# Editing a nanobody against UPF0251 protein AF_0666

The target was UPF0251 protein AF_0666 from Archaeoglobus: MFRWRKGKCRGRKLRDIYISGLPAVRAMIPEPGTGKKPVAINLAEAEALRLVDYEEMSFDDAAAKMGVSKATVWRLVNAARKKMAKAVFEGRAILITKGGELERL

The starting nanobody, numbered sequentially along its chain, was: QVQLQESGGGLVQAGGSLRLSCVASGRTSKEDLMVWFRQAPGKERKFVAAISDLSTVYAESVKGRFTISRDNAKNTVHLQMNSLKPEDTAVYYCHSYNEELDSEYWGKGTQVTVSS

Backbone model:
Amino acid sequence: MFRWRKGKCRGRKLRDIYISGLPAVRAMIPEPGTGKKPVAINLAEAEALRLVDYEEMSFDDAAAKMGVSKATVWRLVNAARKKMAKAVFEGRAILITKGGELERL
Amino acid sequence: QVQLQESGGGLVQAGGSLRLSCVASGRTSKEDLMVWFRQAPGKERKFVAAISDLSTVYAESVKGRFTISRDNAKNTVHLQMNSLKPEDTAVYYCHSYNEELDSEYWGKGTQVTVSS
């Protein structure tokens, strides 16, 4: 179990995002590659994608598990899905990033 | 406003080594994706190596010969280039991308020339 927090404040109270699983890989490599820069997927996006699409949880259950709103889960899942599609159709590596502060609990 | 400055390019014989540096100044974040690109004469600019706050990835043509690394305390990214070949001759560019801000920056480039 990890706590993930974005490193910036936008004039509102920051909320933690809870991550219950890390990706098995740090990168996915296209074959063939196109020489374009990698697509970055951060750990919060990866967690939302894992819970909704891999674990097949409802948005309500995923939101409860991550400690965020359903709207936040939708935004993260949608961003991750778009990035996966972009990587495939542009021939770009996927690079897993932290994208924030990560703390083991 | 981020400014990127590459250094360490030059003329080197095939089989030799060079170490490129990219110093970032201004508003930077350890969460930025840092990328080395290169552009040979008459060719497109192509990805060489990238480093994030978690992982690295390399173009197949440089894997095993080049190593990207990052010193967050100095806001510097390095590219160690070993076993250089004439086909590595190019202008090498440092690129910074921050997805949250939807911002990207490019350095002016540093010339690397590998003679046979």
């Amino acid at each position: 179990m990890f706590r993930w927090r974005k490193g910036k404040c936008r004039g509102r109270k920051l909320r933690d995002i809870y991550i219950s699983g890390l990706p098995a890989v740090r990168a996915m490599i296209p074959e063939p590659g196109t020489g374009k820069k990698p697509v970055a997927i951060n750990l919060a996006e990866a967690e939302a994608l894992r819970l909704v699409d891999y674990e097949e949880m409802s948005f309500d259950d995923a939101a409860a598990k991550m400690g965020v709103s359903k709207a936040t889960v939708w935004r993260l899942v949608n961003a991750a899905r778009k990035k996966m599609a972009k990587a495939v159709f542009e021939g770009r590596a996927i690079l897993i990033t932290k994208g924030g502060e990560l703390e083991r609990l | 406003q981020v400014q990127l400055q590459e250094s360490g390019g030059g003329l080197v014989q095939a089989g030799g080594s060079l170490r490129l540096s990219c110093v970032a100044s201004g508003r930077t974040s350890k969460e930025d994706l840092m990328v080395w690109f290169r552009q040979a004469p008459g060719k497109e600019r192509k990805f060489v190596a990238a480093i994030s706050d978690l992982s690295t990835v390399y173009a197949e043509s440089v894997k095993g010969r080049f190593t990207i690394s990052r010193d967050n305390a100095k806001n510097t990214v390095h590219l160690q280039m070993n076993s250089l070949k004439p086909e590595d001759t190019a202008v090498y560019y440092c690129h910074s991308y921050n997805e949250e801000l939807d911002s990207e920056y490019w350095g002016k480039g540093t010339q690397v020339t590998v003679s046979s």

All the structures and binding effects here were computed, and none was measured.

## D53T + S55N

Our first step, D53T + S55N, changed the binder's CDR2. D53 had hydrogen-bonded to the target backbone at K98 and G99, and S55 at R26 and I96. In this variant, predicted recognition of the target was far poorer. No reliable pose emerged. Disturbing those backbone bonds was a plausible cause, and the starting design remained our baseline.

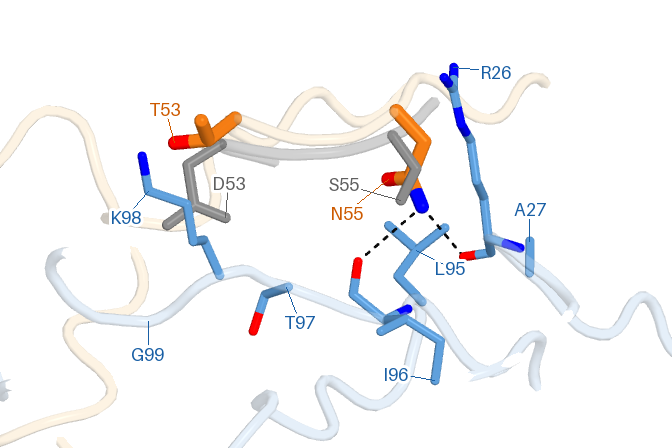
Binder edits D53T + S55N near target R26 and L95 to G99, with old side chains gray, new ones orange and target residues blue. Dashes in these pictures mark polar contacts in a single prediction; the text follows the consensus of the predictions, so the two can differ.

## S52N + E104D

Next came S52N + E104D. In CDR2, S52 had rested against the target's strand residues L95 and T97, while E104 in CDR3 formed a salt bridge with target K37. With these edits, the binder's modelled hold was about the same. N52 added a hydrogen bond to the target's I96 backbone, but the shorter D104 lost its bridge, so gain and loss may have cancelled. Neither edit was kept.

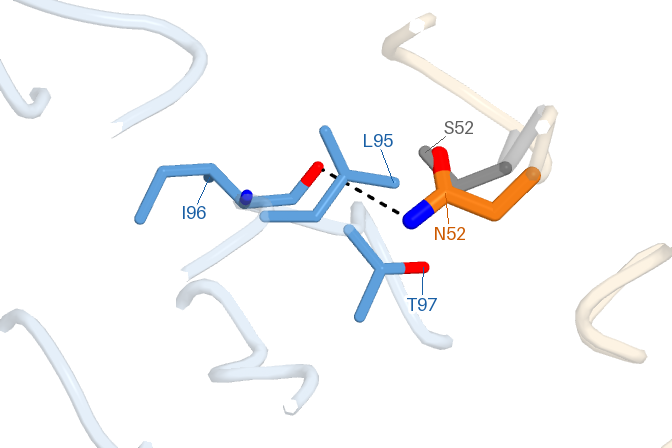
Binder edit S52N beside target L95, I96 and T97.

## L54F + L101R

Before L54F + L101R, L54 in CDR2 lay against target I96, T97 and K98, and L101 in CDR3 had no lasting contact. With this pair included, the binder was predicted to outbind the baseline, and replaced it. F54 reached target R26 and L43 as well, while R101 found no steady partner. The ring probably filled that site more fully, though it was never tested alone.

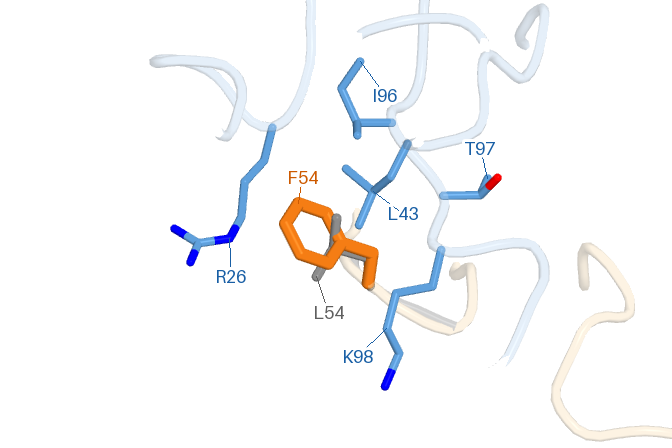
Binder edit L54F among target R26, L43 and I96 to K98.

## Y97F + E99S

Y97F + E99S changed CDR3, where Y97 grazed target K37 and E99 had no stable partner in this baseline. Scoring the pair suggested poorer binding, and it was dropped. F97 settled against target K37, and S99 brushed target K83. These contacts did not explain the decline, although removing an acid near lysines may have mattered.

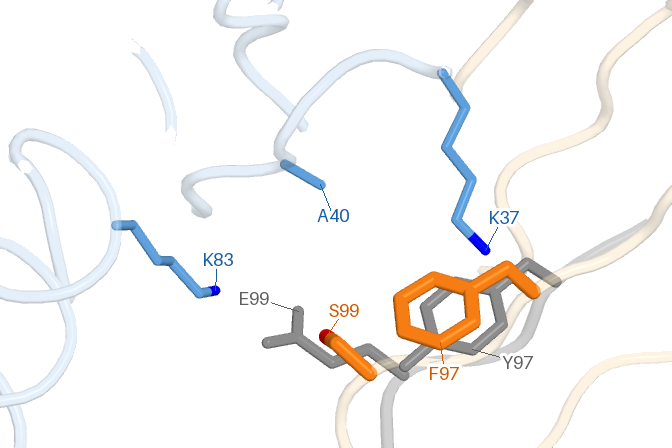
Binder edits Y97F + E99S near target K37, A40 and K83.

## E31Y + S55G

E31Y + S55G replaced a CDR1 glutamate paired with target K6, along with the serine bonded to the target's R26 and I96 backbone. Taken alone, this variant was expected to bind less tightly than the baseline. Y31 lay along target G99 to E101 and hydrogen-bonded to E101, while G55 made only faint contact. The new bond perhaps failed to repay the polar contacts lost.

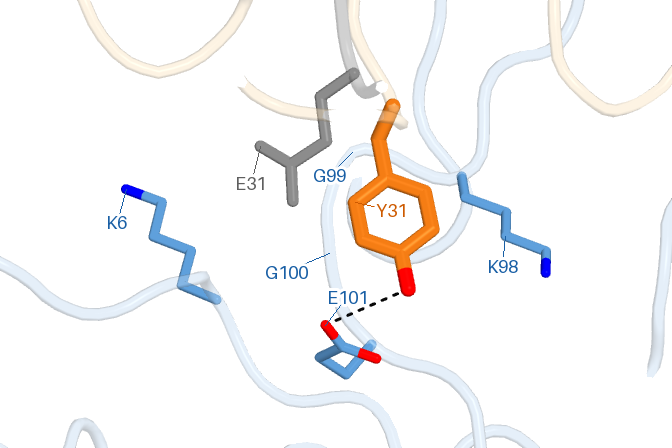
Binder edit E31Y near target K6 and K98 to E101.

## F54I + S55V

F54I + S55V removed the binder's ring from target R26, L43 and I96 to K98, together with the backbone-bonding serine next door. In their presence, computed binding appeared greatly diminished. There was no trustworthy pose to inspect. Adjacent beta-branched side chains restrict a backbone, and may have strained this CDR2 loop.

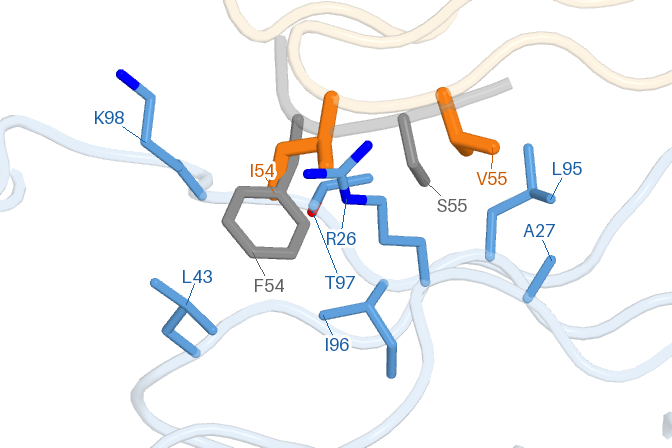
Binder edits F54I + S55V near target R26, L43 and L95 to K98.

## S55G + Y97F

S55G + Y97F replaced that same serine and the CDR3 tyrosine that skimmed target K37. In this variant, predicted recognition was better, and it became the baseline. Both new residues touched the target only lightly. Binder K30 gained a salt bridge to target E101, while binder E31 lost its bridge to target K6. Glycine may have relaxed the loop, but the contacts offered no clear explanation. Each edit had already appeared in a losing pair, so a pair's result could not be read as a verdict on either member.

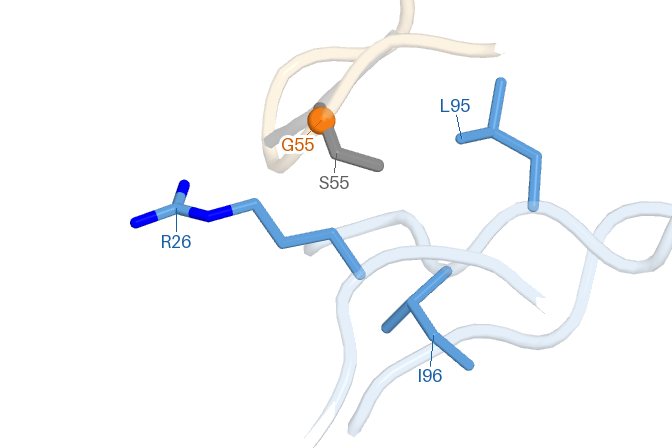
Binder edit S55G beside target R26, L95 and I96.

## D53N + F54W

Back in CDR2, D53N + F54W altered the aspartate bonded to the target's K98 and G99 backbone and the ring that reached target L43. With these edits, the modelled hold loosened. The pose shifted, and W54 reached additionally to target L22 and L102, but N53 lost the bond to target G99. Either that loss or the extra bulk could have outweighed the wider contact.

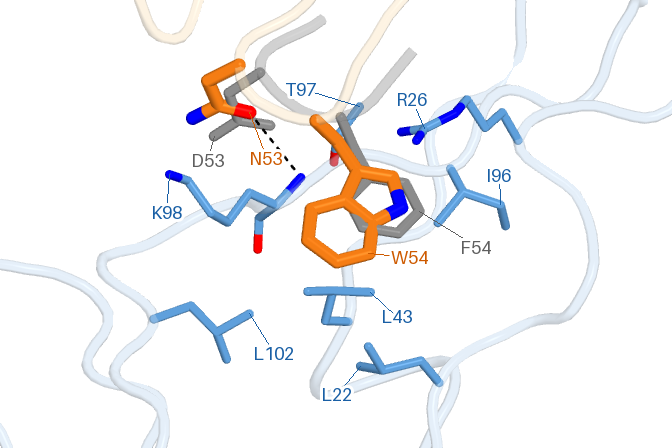
Binder edits D53N + F54W among target L22, R26, L43, K98 and L102.

## E31T + F97W

Ahead of E31T + F97W, binder E31 bonded to the target's G100 backbone but sat near the like charge of target E101, and binder F97 grazed target K37. With both edits included, the binder was expected to track the baseline closely, and the baseline stood. T31 touched only target G99, and W97 brushed target K37 and A40. Relief from repulsion may have offset the lost bonding.

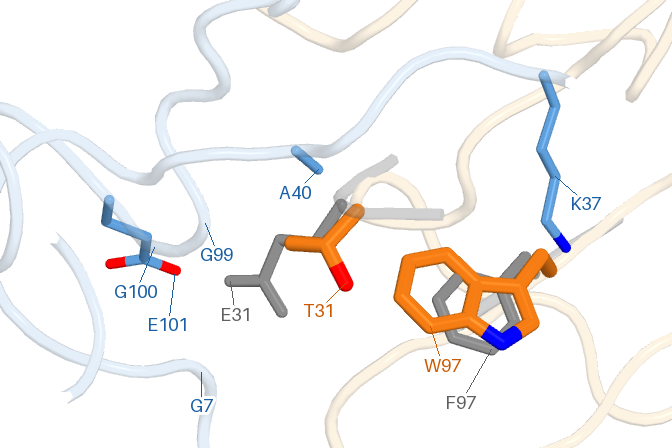
Binder edits E31T + F97W near target K37, A40 and G99 to E101.

## A50H + F97I

A50H + F97I enlarged a CDR2 alanine lying against target P38 and removed the ring near target K37. Scoring this step suggested far poorer binding. The binder moved, leaving H50 on target L95 and I97 on target P38. Histidine may have been too large for the alanine's space, though I97 could have shared the blame.

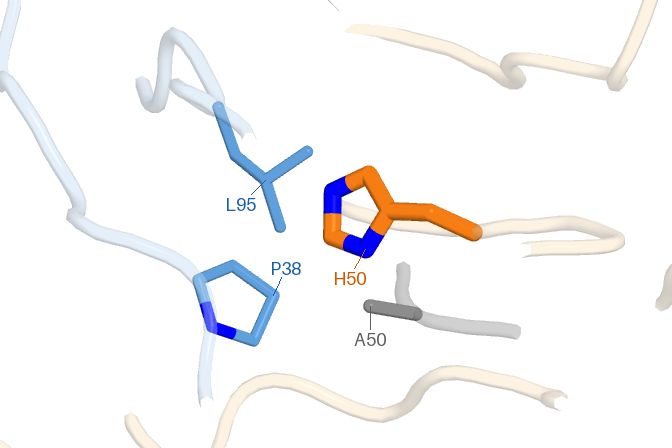
Binder edit A50H beside target P38 and L95.

## F97Y + E99Q

F97Y + E99Q restored the tyrosine near target K37 and neutralized a CDR3 glutamate that bridged to target K83 but lay close to target E45. Taken alone, the variant was predicted to bind about as tightly as the baseline, and was not kept. Y97 leaned on target K37, while Q99 only skimmed target A40 and K83. Losing an attraction and a repulsion together may have evened out.

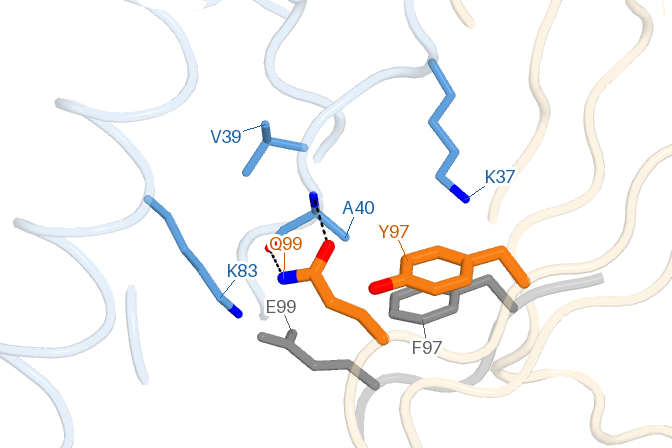
Binder edits F97Y + E99Q near target K37, V39, A40 and K83.

## L33Y + V57N

Before L33Y + V57N, L33 in CDR1 lightly touched target P38 and L95, and V57 in CDR2 nestled among target A27, I29, P38 and L95. In the presence of these edits, modelled binding appeared sharply reduced. In a shifted pose, Y33 bonded to the target's P38 backbone, but N57 retained only target A27. A polar amide probably suited that hydrophobic patch poorly, and tyrosine may have crowded it.

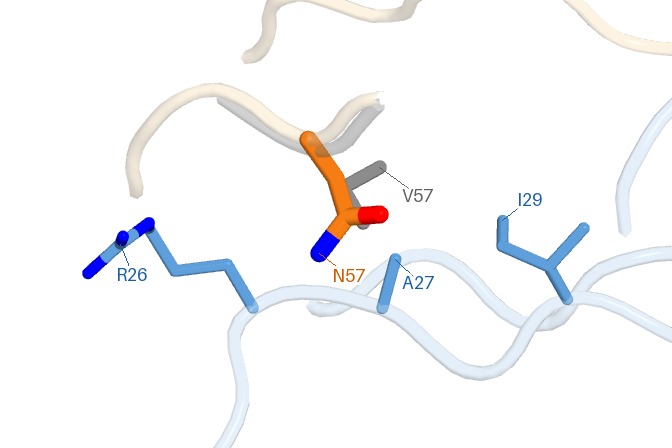
Binder edit V57N near target R26, A27 and I29, with the old binder laid onto the new pose.

## D53T + G55D

D53T + G55D moved an acid along CDR2. D53 had held the target's K98 and G99 backbone, while G55 skimmed target R26, L95 and I96. With this pair, the predicted hold loosened greatly. D55 took over those backbone bonds, T53 lost steady contact, and the pose shifted. That stretch of target seemed to attract an aspartate even at the cost of the overall fit.

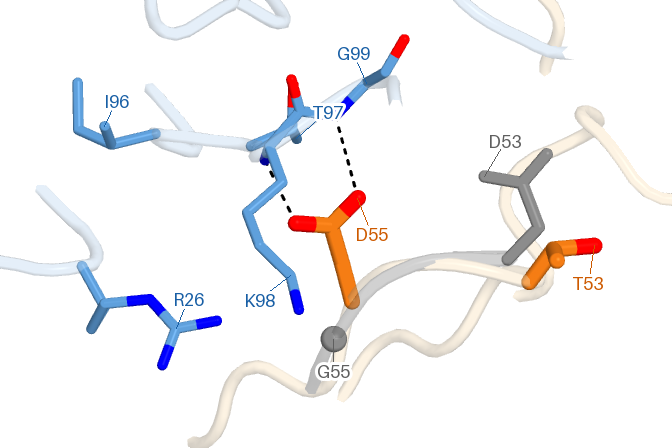
Binder edits D53T + G55D near target R26 and I96 to G99, with the old binder laid onto the new pose.

## V35I + S52N

V35I + S52N enlarged a CDR1 valine that grazed target K37 and a CDR2 serine that touched target L95 and T97 and bonded to the I96 backbone. With these included, the binder was predicted to fall far short of the baseline. The pose changed, I35 met target P38, and N52 kept only the backbone bond. Since S52N had been tolerated in an earlier pair, bulk at 35 was the likelier cause.

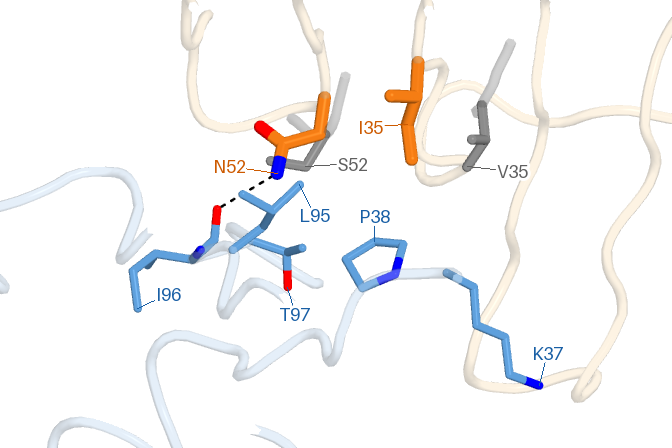
Binder edits V35I + S52N near target K37, P38 and L95 to T97.

## F97I + E99R

F97I + E99R removed the CDR3 ring near target K37 and reversed the charge that paired with target K83. Scoring these edits suggested weaker binding. I97 rested on target K37, but R99 had no lasting partner. Binder H95 and E100 also lost their bonds to target K37 and K6, respectively. A positive charge was plausibly unwelcome among these lysines.

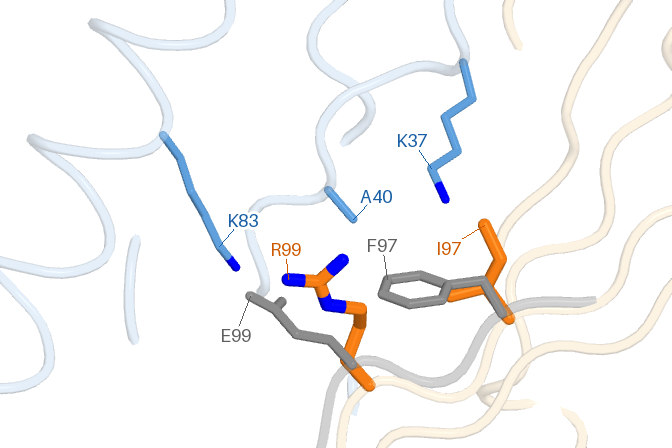
Binder edits F97I + E99R near target K37, A40 and K83.

## L33V + S103T

L33V + S103T shortened the CDR1 leucine that brushed target P38 and L95, and changed a CDR3 serine with no steady contact. In this variant, computed recognition was better, giving us a new baseline. V33 only grazed target L95 and T97, and T103 stayed unengaged, but the binder resettled. Its framework R45 replaced F47 in bonding to the target's G35 backbone, and binder F37 moved from target K37 to G35 and P38. The smaller valine may have permitted a better fit, though similar shifts had also accompanied losses.

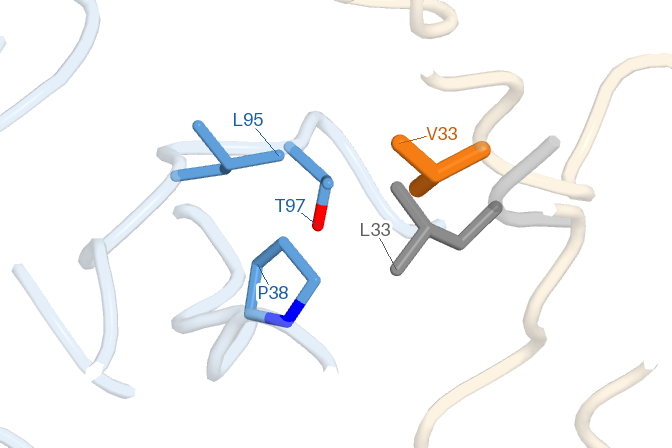
Binder edit L33V near target P38, L95 and T97.

## V35P + F54Y

Before V35P + F54Y, binder V35 skimmed target P38, and binder F54 lay against target R26, L43 and I96 to K98. With these edits, the modelled hold slackened. Y54 kept the same partners and P35 pressed on target P38, but CDR3 lost contacts with target K37 and N42. Proline may have distorted the neighboring structure, or the added hydroxyl may have been costly to bury.

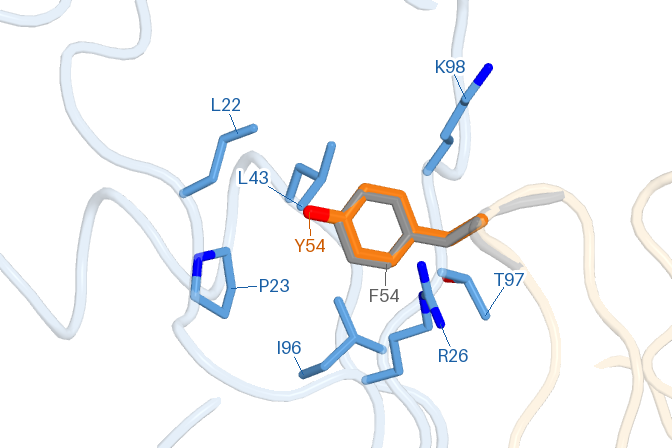
Binder edit F54Y among target L22, R26, L43 and I96 to K98.

## K30Y + F97I

K30Y + F97I replaced a CDR1 lysine that only brushed target E101 and a ring that by now covered target K37, P38, A40 and L95. With this pair included, the binder was expected to underperform the baseline. Y30 made faint contact, I97 kept only target K37, and the framework slipped back toward its earlier contacts. The ring had probably helped support the newer pose.

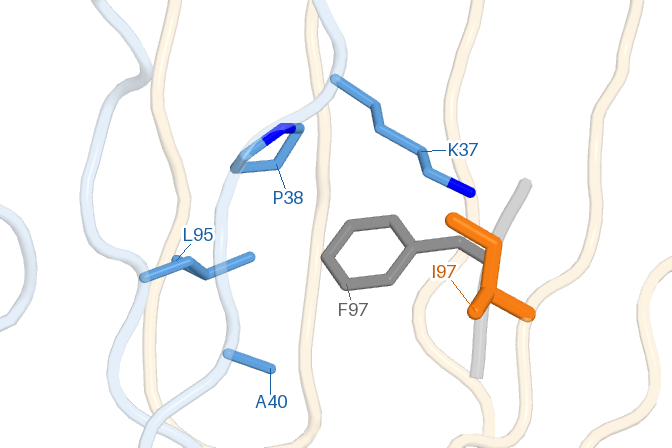
Binder edit F97I near target K37, P38, A40 and L95.

## T56N + F97I

T56N + F97I removed that same ring and changed a CDR2 threonine that grazed target R26. In their presence, predicted binding appeared diminished. N56 still grazed target R26, while I97 kept only target P38, and binder E99 and E100 lost their bonds to target K37 and N42. Every pair containing F97I had lost ground, suggesting that isoleucine was a poor substitute for a ring.

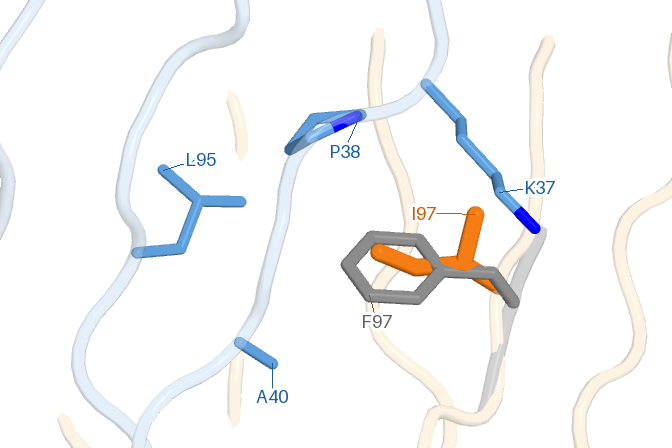
Binder edit F97I beside target K37, P38, A40 and L95.

## L33V + L54F + S55G + Y97F + L101R + S103T

The best design carried these edits, had a confidently modelled interface, and was predicted to bind far better than the start: QVQLQESGGGLVQAGGSLRLSCVASGRTSKEDVMVWFRQAPGKERKFVAAISDFGTVYAESVKGRFTISRDNAKNTVHLQMNSLKPEDTAVYYCHSFNEERDTEYWGKGTQVTVSS

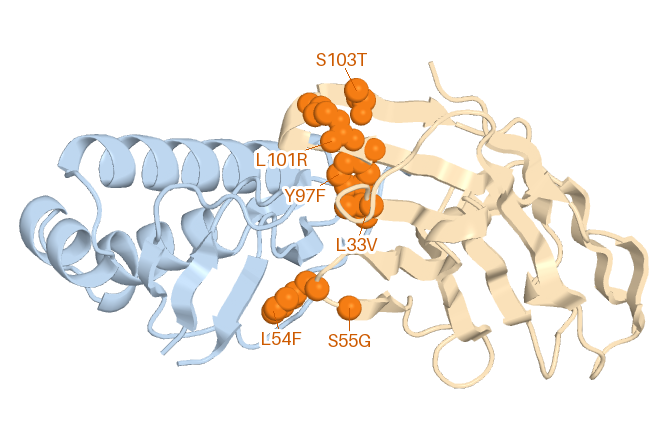
The whole final complex, with the target pale blue, the binder pale orange and side chains that differ from the start as orange spheres.

So what did this target want? Because edits came in pairs, preferences at single positions remained inferences. In CDR2, the predictions favored aspartate at 53 for the target's K98 and G99 backbone, and phenylalanine at 54 against target R26, L43 and I96 to K98. Around them, they favored small residues at 50 and 55 and a hydrophobic valine at 57.

In CDR3, they favored an aromatic ring at 97 over target K37, P38, A40 and L95. Glutamates at 99 and 100 met target K37 and K6, although glutamine at 99 was tolerated in an earlier pose. Framework F37 and R45 held the target's loop around G35, and framework F47 covered target I29 and L95. Binder R101 and T103 came along without a demonstrated role.

The predictions disfavored pairs that added bulk at binder positions 33, 35 or 50, put proline at 35, replaced D53 or F54, made 57 polar, or introduced isoleucine at 97 or arginine at 99.